User: The target is Mut7-C RNAse domain-containing protein, from a Caldisericota bacterium.
Target sequence: MKFLVDNMLGRLGRWLRLLGIDAKQVKRNSTYDEIIFTSLNERRILLTRSKKISKHRVYGIYYVKNEDLRKQLKEVIENFNIKIDEDKIFSRCIICNEELKRIEKEKVKGEVPNYVYQTRDEFYTCPSCKKIFWEGTHFELALQFIKKELLK
Starting binder sequence, our first reference: NPSPISLSELIIQIIAIILRAIRTIKEVKEIYGHKESEKEKVKRLTKLVIKEMIKEIIQKIKNFFKSQ

Predicted starting complex, target first:
């Protein structure tokens, strides 16, 4: 299941991508026609808080009712019966929506803080923005939040 | 630095782009085509689908020749 997330829902989009869900961000300054085209052409469910867009009754448009991020996440997960896969958490670039690729440790020397290079063996990169990712304390904190708020 | 692809792979990719555009145009007409007030939207969206299809095909052809 793939989503297209409008600009009013940027935080929701980032959290969906963090969960490993394919959630493309609407390009800045996109027209309504371009948003509708992207949704139809790529078979993405449009998540929006725009009443103007949602009035068109296009199949695959969902008006997100809640304003609070936690409630928005629960709303989307429940409405679309999304099964959270722990193996997919952190598998996707939260900025670019691209699947992360493993990169050899030797290739990241000098690209990450020295203490990270010395203490971590597995590195990942986004093929679009080229950022380097590794598992750290933020992974554990995000996973605790997911288990506490989204799986109960 | 994409890996080289064969001519047959290029042709398959182009066919897939065309088929997706045809399907998208059919969906635009199905969703909006029954209302007279939406006629201009159908025209605009159809033109956009065709424009993006052509752009994507040209990019695939450019990438193919660069990789050879």
């Amino acid at each position: 299941m793939k989503f297209l997330v409008d600009n009013m829902l940027g935080r929701l989009g980032r959290w969906l991508r963090l969960l490993g869900i394919d959630a493309k961000q609407v390009k800045r300054n996109s027209t309504y026609d371009e948003i509708i085209f992207t949704s139809l052409n790529e078979r993405r469910i449009l998540l929006t808080r725009s009443k103007k867009i949602s009035k068109h009754r296009v199949y695959g448009i969902y008006y997100v009712k809640n304003e609070d991020l936690r409630k928005q996440l629960k709303e989307v997960i429940e409405n679309f019966n999304i099964k959270i896969d722990e193996d997919k958490i952190f598998s996707r670039c939260i900025i670019c929506n691209e699947e992360l690729k493993r990169i050899e440790k030797e290739k990241v020397k000098g690209e990450v803080p020295n203490y990270v290079y010395q203490t971590r063996d597995e590195f990942y990169t986004c093929p679009s923005c080229k950022k380097i990712f590794w598992e750290g304390t933020h992974f554990e904190l995000a996973l605790q939040f997911i288990k506490k708020e989204l799986l109960k | 630095n994409p890996s080289p692809i064969s001519l047959s792979e290029l042709i398959i990719q182009i066919i897939a782009i065309i088929l997706r555009a045809i399907r998208t145009i059919k969906e635009v007409k199905e969703i909006y085509g029954h209302k007279e007030s939406e006629k201009e939207k159908v025209k605009r969206l159809t033109k956009l689908v065709i424009k993006e299809m052509i752009k994507e095909i040209i990019q695939k052809i450019k990438n193919f020749f660069k990789s050879q």
The structures and binding effects discussed here are computed predictions, not experimental findings.
Take the triple mutant R20V, R23I, E52D first. All three binder residues are on helices. R20 hydrogen-bonds to the target's N41 and rests against it, R23 lies along the target's R43 despite the matching charge, and E52 sits against the target's F37. What happens?

Model: The mutant is predicted to be strongly deleterious. The model no longer places the binder with confidence, so there are no new contacts to read at V20, I23 or D52. One likely factor is that valine's side chain can't hydrogen-bond to N41 as R20 does. The three mutations came together, though, so none can be blamed alone. The reference stays as it was.

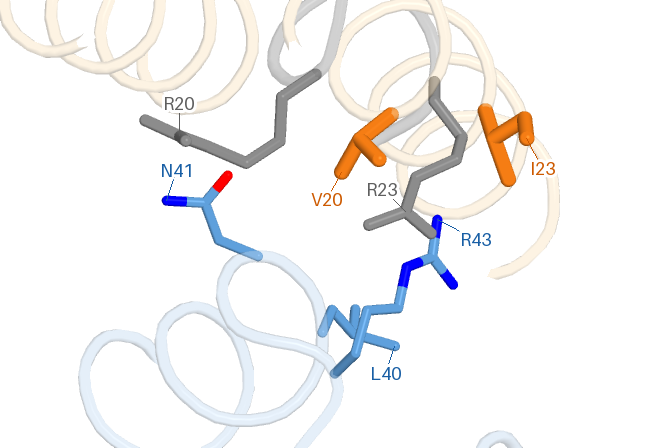
R20V and R23I near the target's L40, N41 and R43, with old side chains in gray, new ones in orange and target residues in blue. Dashes in these pictures mark polar contacts in a single prediction; the discussion ignores those that don't recur across predictions.

User: Next, I12A, V28I and K35D, on the same reference. V28, on the first helix, only grazes the target's L40. I12, also on that helix, and K35, in the loop between the helices, have no steady contact with the target. Does the mutant hold up?

Model: It is predicted to bind more weakly, a plain loss but not a collapse. The new residues do no more than the old ones: I28 still just grazes L40, while A12 and D35 touch nothing steadily. What disappears lies elsewhere, as binder residues R20 and T24 both lose their hydrogen bonds to the target's N41. The contacts don't show which mutation causes that. The reference is unchanged.

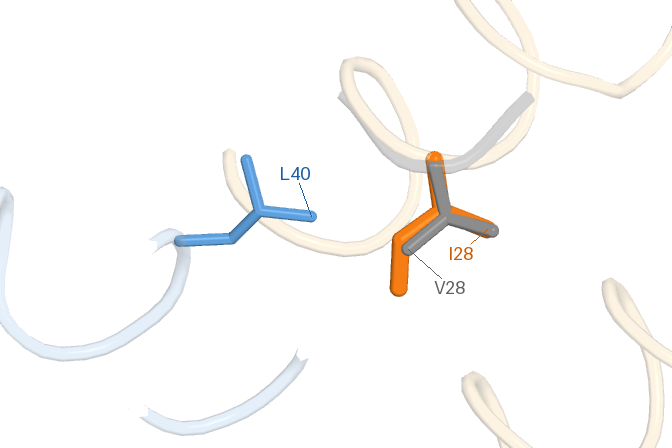
V28I beside the target's L40.

User: What about K29Y alone? K29 is on the first helix and has no steady target contact.

Model: This single mutation is predicted to be strongly deleterious, and the binder loses its confident placement. Since K29 wasn't holding on to the target, lost contacts can't explain the result. Tyrosine swaps a charged, flexible side chain for a bulky aromatic one, but how that does the damage is not visible here. K29 stays.

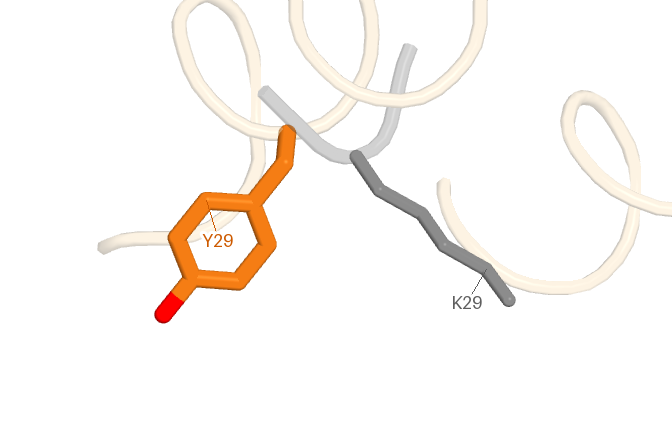
K29Y on the binder's first helix, with no target residue close enough to be drawn.

User: Then I54L, on the second helix. I54 doesn't steadily touch the target either.

Model: The mutation is predicted to be neutral. L54 makes no steady contact, just like the isoleucine before it. That fits the chemistry, since the two side chains are equally greasy and the same size, differing only in shape. The reference keeps I54.

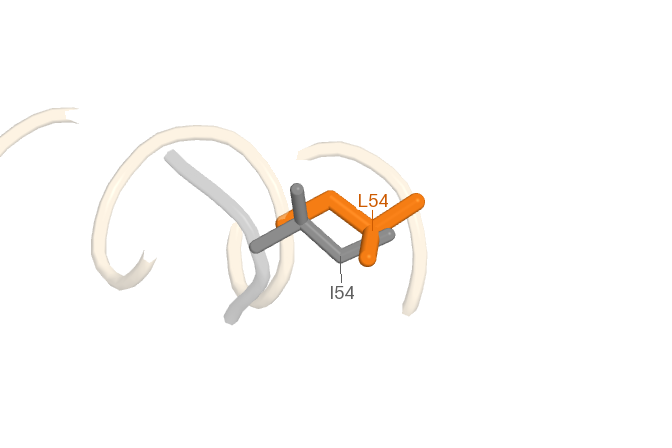
I54L on the binder's second helix, with no target residue close enough to be drawn.

User: Now T24S, E38I and E52Q together. T24, on the first helix, rests against the target's L40 and N41 and hydrogen-bonds to N41. E38, in the loop, comes only marginally near the target's H56, and E52 lies against F37.

Model: Together they are predicted to be strongly deleterious, with no reliable placement left for S24, I38 or Q52. Serine keeps threonine's hydroxyl but drops its methyl group, so poorer packing against L40 may contribute. That is only a possibility, because the other two mutations each remove a negative charge and nothing separates the three effects. The reference doesn't change.

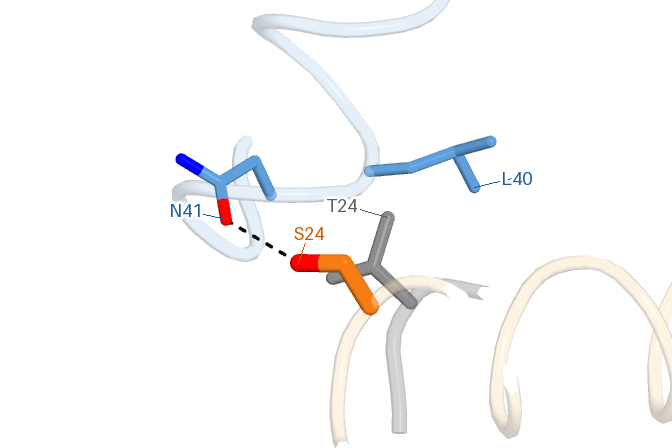
T24S near the target's L40 and N41.

User: Suppose position 24 changes by itself, as T24Y. The threonine's contacts are the ones just described, with L40 and N41. Tyrosine also carries a hydroxyl, so could it serve as well?

Model: No: T24Y is predicted to be strongly deleterious on its own, and the binder is no longer confidently placed. Because tyrosine can still hydrogen-bond, its size is the likelier problem, with a large ring where a small side chain had fitted closely. T24 remains in the reference.

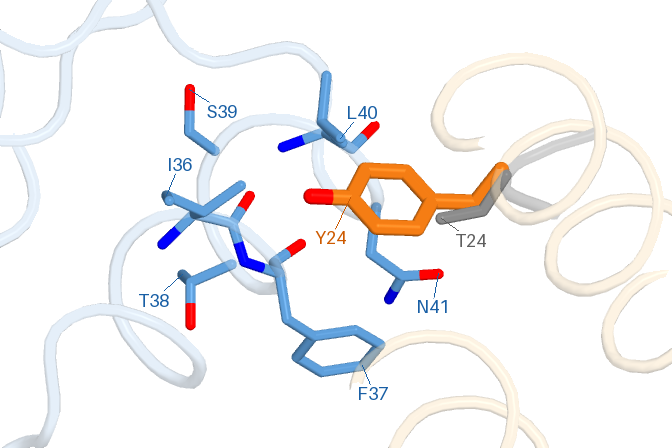
T24Y, laid onto the reference's pose, near the target's I36, F37, L40 and N41.

User: On the second helix, consider R44K, L45K and E52D. R44 forms a salt bridge with the target's D33, L45 nestles against D33 and I36, and E52 again lies along F37.

Model: The mutant is predicted to bind far more weakly, without a trustworthy pose. R44K preserves the positive charge, and a lysine at 45 could in principle be drawn to D33. But L45K also gives up a greasy side chain beside I36, which probably costs something. With three mutations at once, that remains a suspicion. The reference stands.

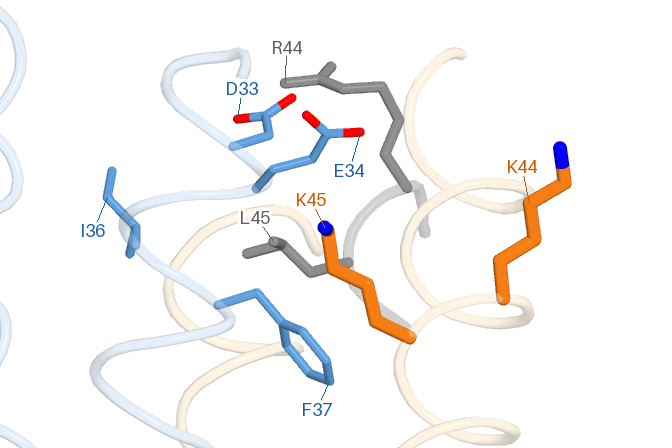
R44K and L45K near the target's D33, E34, I36 and F37.

User: How about E9Q? E9 is near the start of the first helix, with no steady target contact.

Model: It is predicted to be neutral. Q9 makes no steady contact either, so removing this negative charge changes little, as might be expected away from the interface. E9 stays in the reference for now.

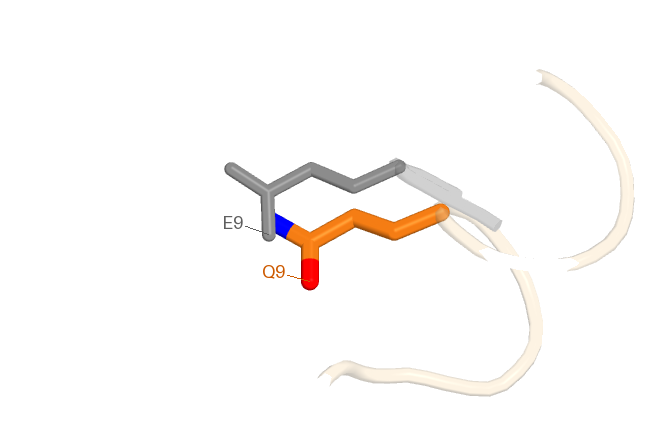
E9Q on the binder's first helix, with no target residue close enough to be drawn.

User: R23E, I31V and E52D come next. R23 sits against the target's R43, like charge beside like charge. I31, further along the same helix, rests on the target's L40 and V58. E52 touches F37. Wouldn't a glutamate suit R43 better?

Model: On charge alone it should, yet the combination is predicted to be strongly deleterious and the confident pose is gone. Whatever attraction E23 might offer R43, it doesn't rescue this mutant. I31V also trims a greasy side chain, and E52D shortens an acidic one, so the cause can't be pinned down. The reference is still the starting design.

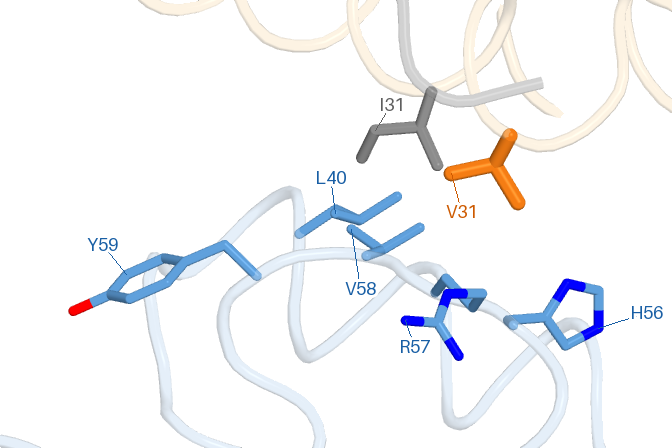
I31V near the target's L40, H56, R57 and V58.

User: Try M53N, alone. M53 is on the second helix and makes no steady contact with the target.

Model: M53N is predicted to be beneficial, a plain improvement. N53 gains a hydrogen bond to the target's N41, which M53 did not have. The likely reason is polarity: asparagine's amide is well suited to bonding with another amide, whereas methionine's side chain is largely nonpolar. M53N is carried forward, so the reference now has N53.

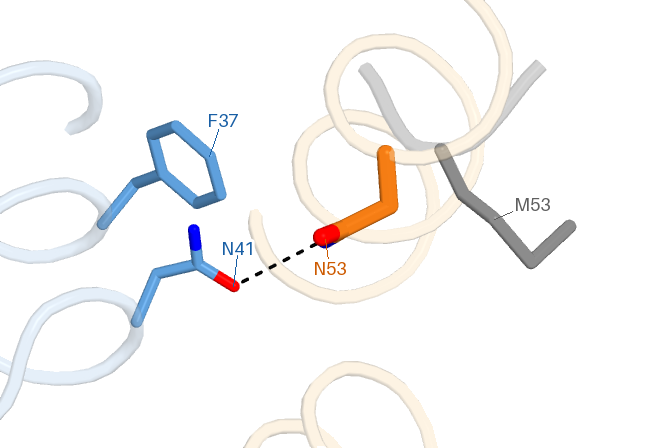
M53N near the target's F37 and N41.

User: With N53 in place, does I54L behave any differently? I54 still has no steady target contact.

Model: It is again predicted to make no real difference, and L54 again touches nothing steadily. Trading one greasy side chain for another of equal size seems to matter little here, with or without N53. The reference keeps I54.

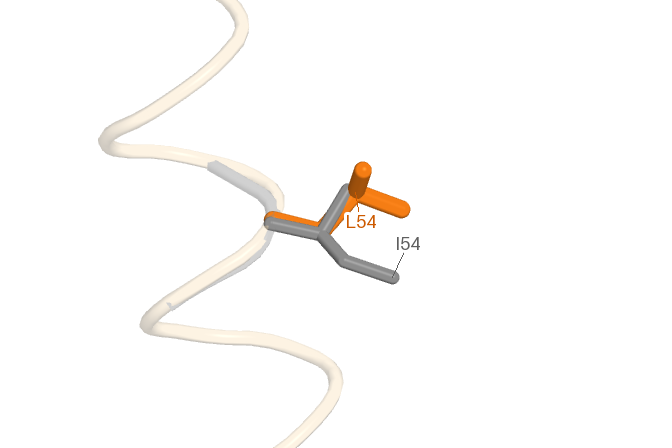
I54L on the binder carrying N53, with no target residue close enough to be drawn.

User: Now a larger change to the second helix: L45Y, L48H and V49W. L45 rests against D33 and I36, L48 against D33, E34 and F37, and V49 against F37, all on the target.

Model: The triple mutant is predicted to be strongly deleterious, and none of the new side chains has a dependable position. Two aromatic rings and a histidine replace three compact, greasy residues, so a poorer fit against I36 and F37 is a reasonable guess. Which substitution hurts most can't be told from this mutant. The reference is unchanged.

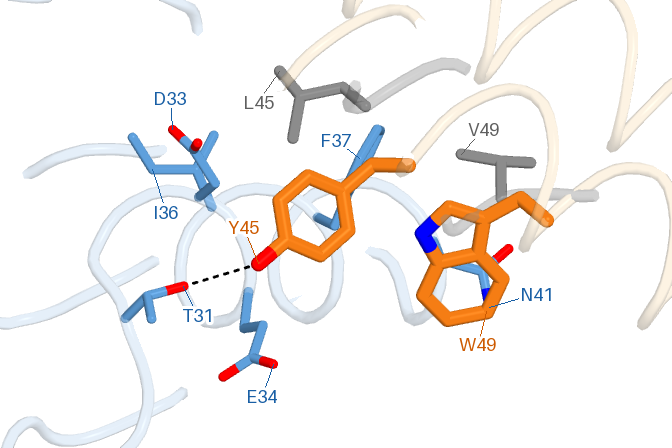
L45Y and V49W near the target's D33, I36, F37 and N41.

User: Next, E9Q returns, this time with K35N and S37K, both in the loop. None of the three original residues has a steady target contact.

Model: This mutant is predicted to bind more tightly, a plain gain. The new residues themselves still make no steady contact. The change shows up at their neighbors at the end of the first helix: I31's backbone now hydrogen-bonds to the target's R57, while Y32 rests against R57 and its side chain hydrogen-bonds to that residue's backbone. E9Q was neutral alone on the earlier reference, so the loop mutations are the likelier source, though they aren't separated. All three are carried forward, joining M53N.

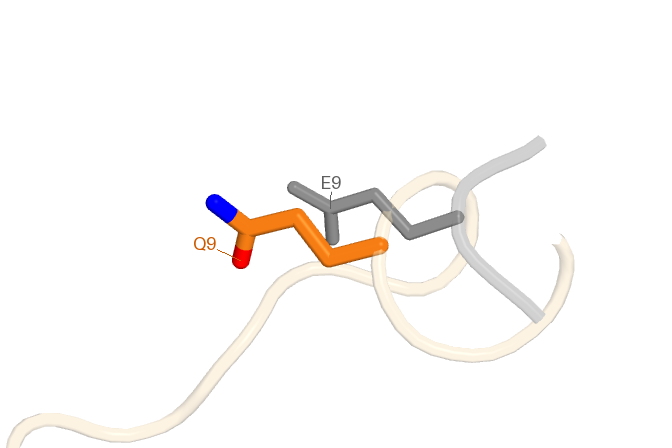
E9Q on the binder's first helix, with no target residue close enough to be drawn.

User: On this new reference, take R20L, T24Y and E52F. R20 now rests against N41 without a hydrogen bond, T24 still hydrogen-bonds to N41 and touches L40, and E52 still lies along F37.

Model: The combination is predicted to be strongly deleterious, with no confident placement. T24Y had the same effect alone on the starting design, so the oversized ring may be enough to explain this. R20L and E52F could add to the harm or not; the mutant doesn't say. The reference stays put.

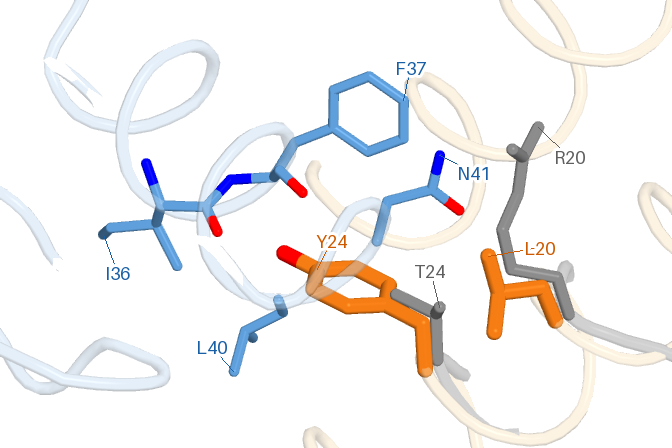
R20L and T24Y, laid onto the reference's pose, near the target's I36, F37, L40 and N41.

User: What of N1R, R23N and L45F? N1, at the binder's loose start, has no steady contact. R23's side chain now hydrogen-bonds to the backbone of the target's L40 and N41, while still lying against R43. L45 keeps its place by D33 and I36.

Model: It is predicted to bind far more weakly, and the pose can't be trusted. Asparagine can hydrogen-bond too, but it is much shorter than arginine and may not reach both partners. L45F, which puts a ring in place of leucine, could equally be responsible. No mutation is carried forward.

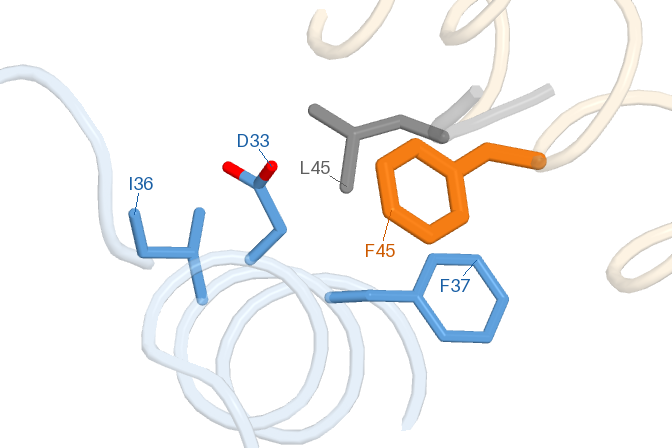
L45F near the target's D33, I36 and F37.

User: L48V, then, on its own. L48 touches the target's D33, E34 and F37. Valine is greasy too, only smaller.

Model: Even so, L48V is predicted to be strongly deleterious. V48 still meets F37 but no longer reaches D33 or E34. Losses also appear at the first helix, where I31 gives up both its contact and its backbone hydrogen bond with R57, and Y32 moves off I36. The missing bulk is the probable cause, since greasiness is kept. L48 stays in the reference.

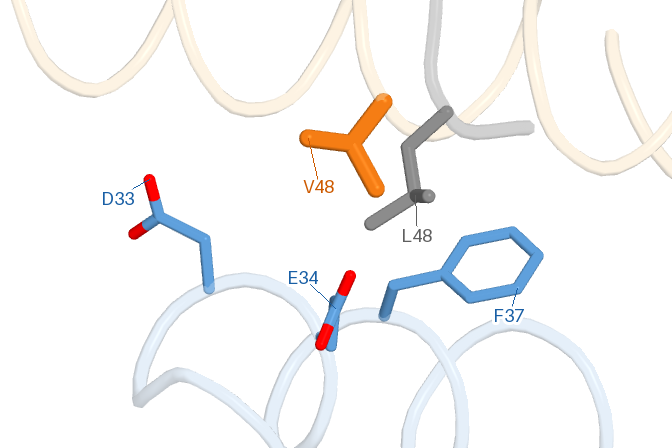
L48V near the target's D33, E34 and F37.

User: Consider L19K, E38G and S67N. In the current reference, E38 forms a salt bridge with the target's R57. L19, on the first helix, and S67, near the end of the second, have no steady contact.

Model: The mutant is predicted to be deleterious, though not drastically. G38 has no side chain to pair with R57, so the salt bridge goes. The hydrogen bonds that I31 and Y32 make to R57 vanish as well, while Y32 gains a contact with H56. K19 and N67 touch nothing steadily. Losing the negative charge opposite R57 is a plausible cause, but L19K and S67N can't be excluded. The reference holds.

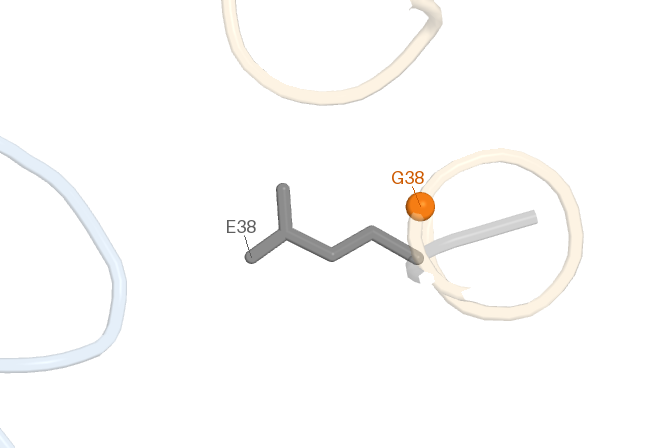
E38G in the binder's loop, with the old binder laid onto the new pose and no target residue close enough to be drawn.

User: Last for this region, I31D, Y32W and E38T. I31 rests on the target's L40 and R57, with a backbone hydrogen bond to R57. Y32 lies against I36 and R57, and its side chain hydrogen-bonds to R57's backbone. E38 has its salt bridge with R57. Could D31 take over that pairing?

Model: It does form a salt bridge with R57, yet the mutant is predicted to be strongly deleterious. D31 loses L40 and the backbone hydrogen bond, W32 keeps its contacts with I36 and R57 but not its hydrogen bond, and T38 makes no steady contact. One new charge pair probably doesn't repay those combined losses, whose shares remain unknown. The reference is not replaced.

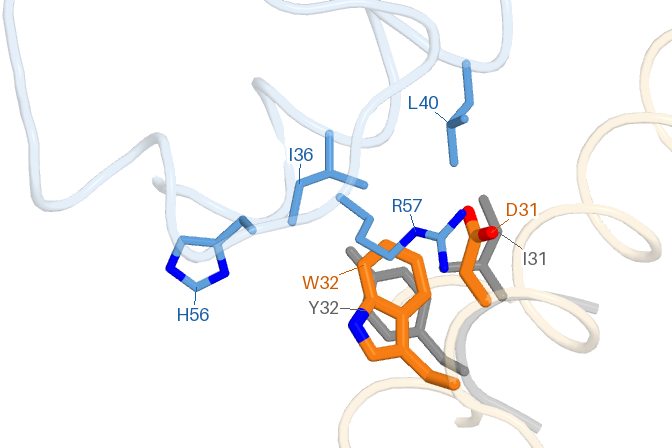
I31D and Y32W near the target's I36, L40, H56 and R57.

User: So which design comes out on top, and what should I learn from it?

Model: The best is the reference carrying M53N, E9Q, K35N and S37K, predicted to bind far more tightly than the start.
Final binder sequence: NPSPISLSQLIIQIIAIILRAIRTIKEVKEIYGHNEKEKEKVKRLTKLVIKENIKEIIQKIKNFFKSQ

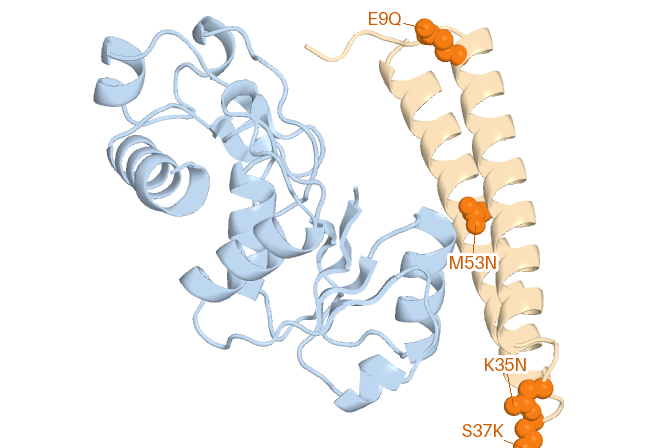
The whole final complex, with the target in pale blue, the binder in pale orange and the side chains that differ from the start as orange spheres.

User: What does this target want from a binder?

Model: The predictions favor a greasy strip on the second helix facing the target's I36 and F37. At position 48 leucine's full size matters, since valine alone does serious harm. L45 and V49 also belong to that strip, but their replacements were tried only in groups, so keeping them is the cautious choice.

Near the target's N41, they favor small and polar side chains: threonine at 24, where tyrosine alone fails, and asparagine at 53, which adds a hydrogen bond. R20 and R23 border the same patch. Every mutant that changed them did badly, but always with other mutations present.

Around the target's R57, the favored set is I31, Y32 and an acidic E38. The evidence there is also shared among mutations, as it is for R44 facing D33 and E52 beside F37. N35 and K37 may help this end of the interface indirectly.

What to avoid, on these predictions, is bulk at 24, lost bulk at 48, and the assumption that a residue without contacts is free to change: I54L and E9Q are neutral, but K29Y is not. Nor does a new charge pair, like that of D31, make up for a broken set of neighboring contacts.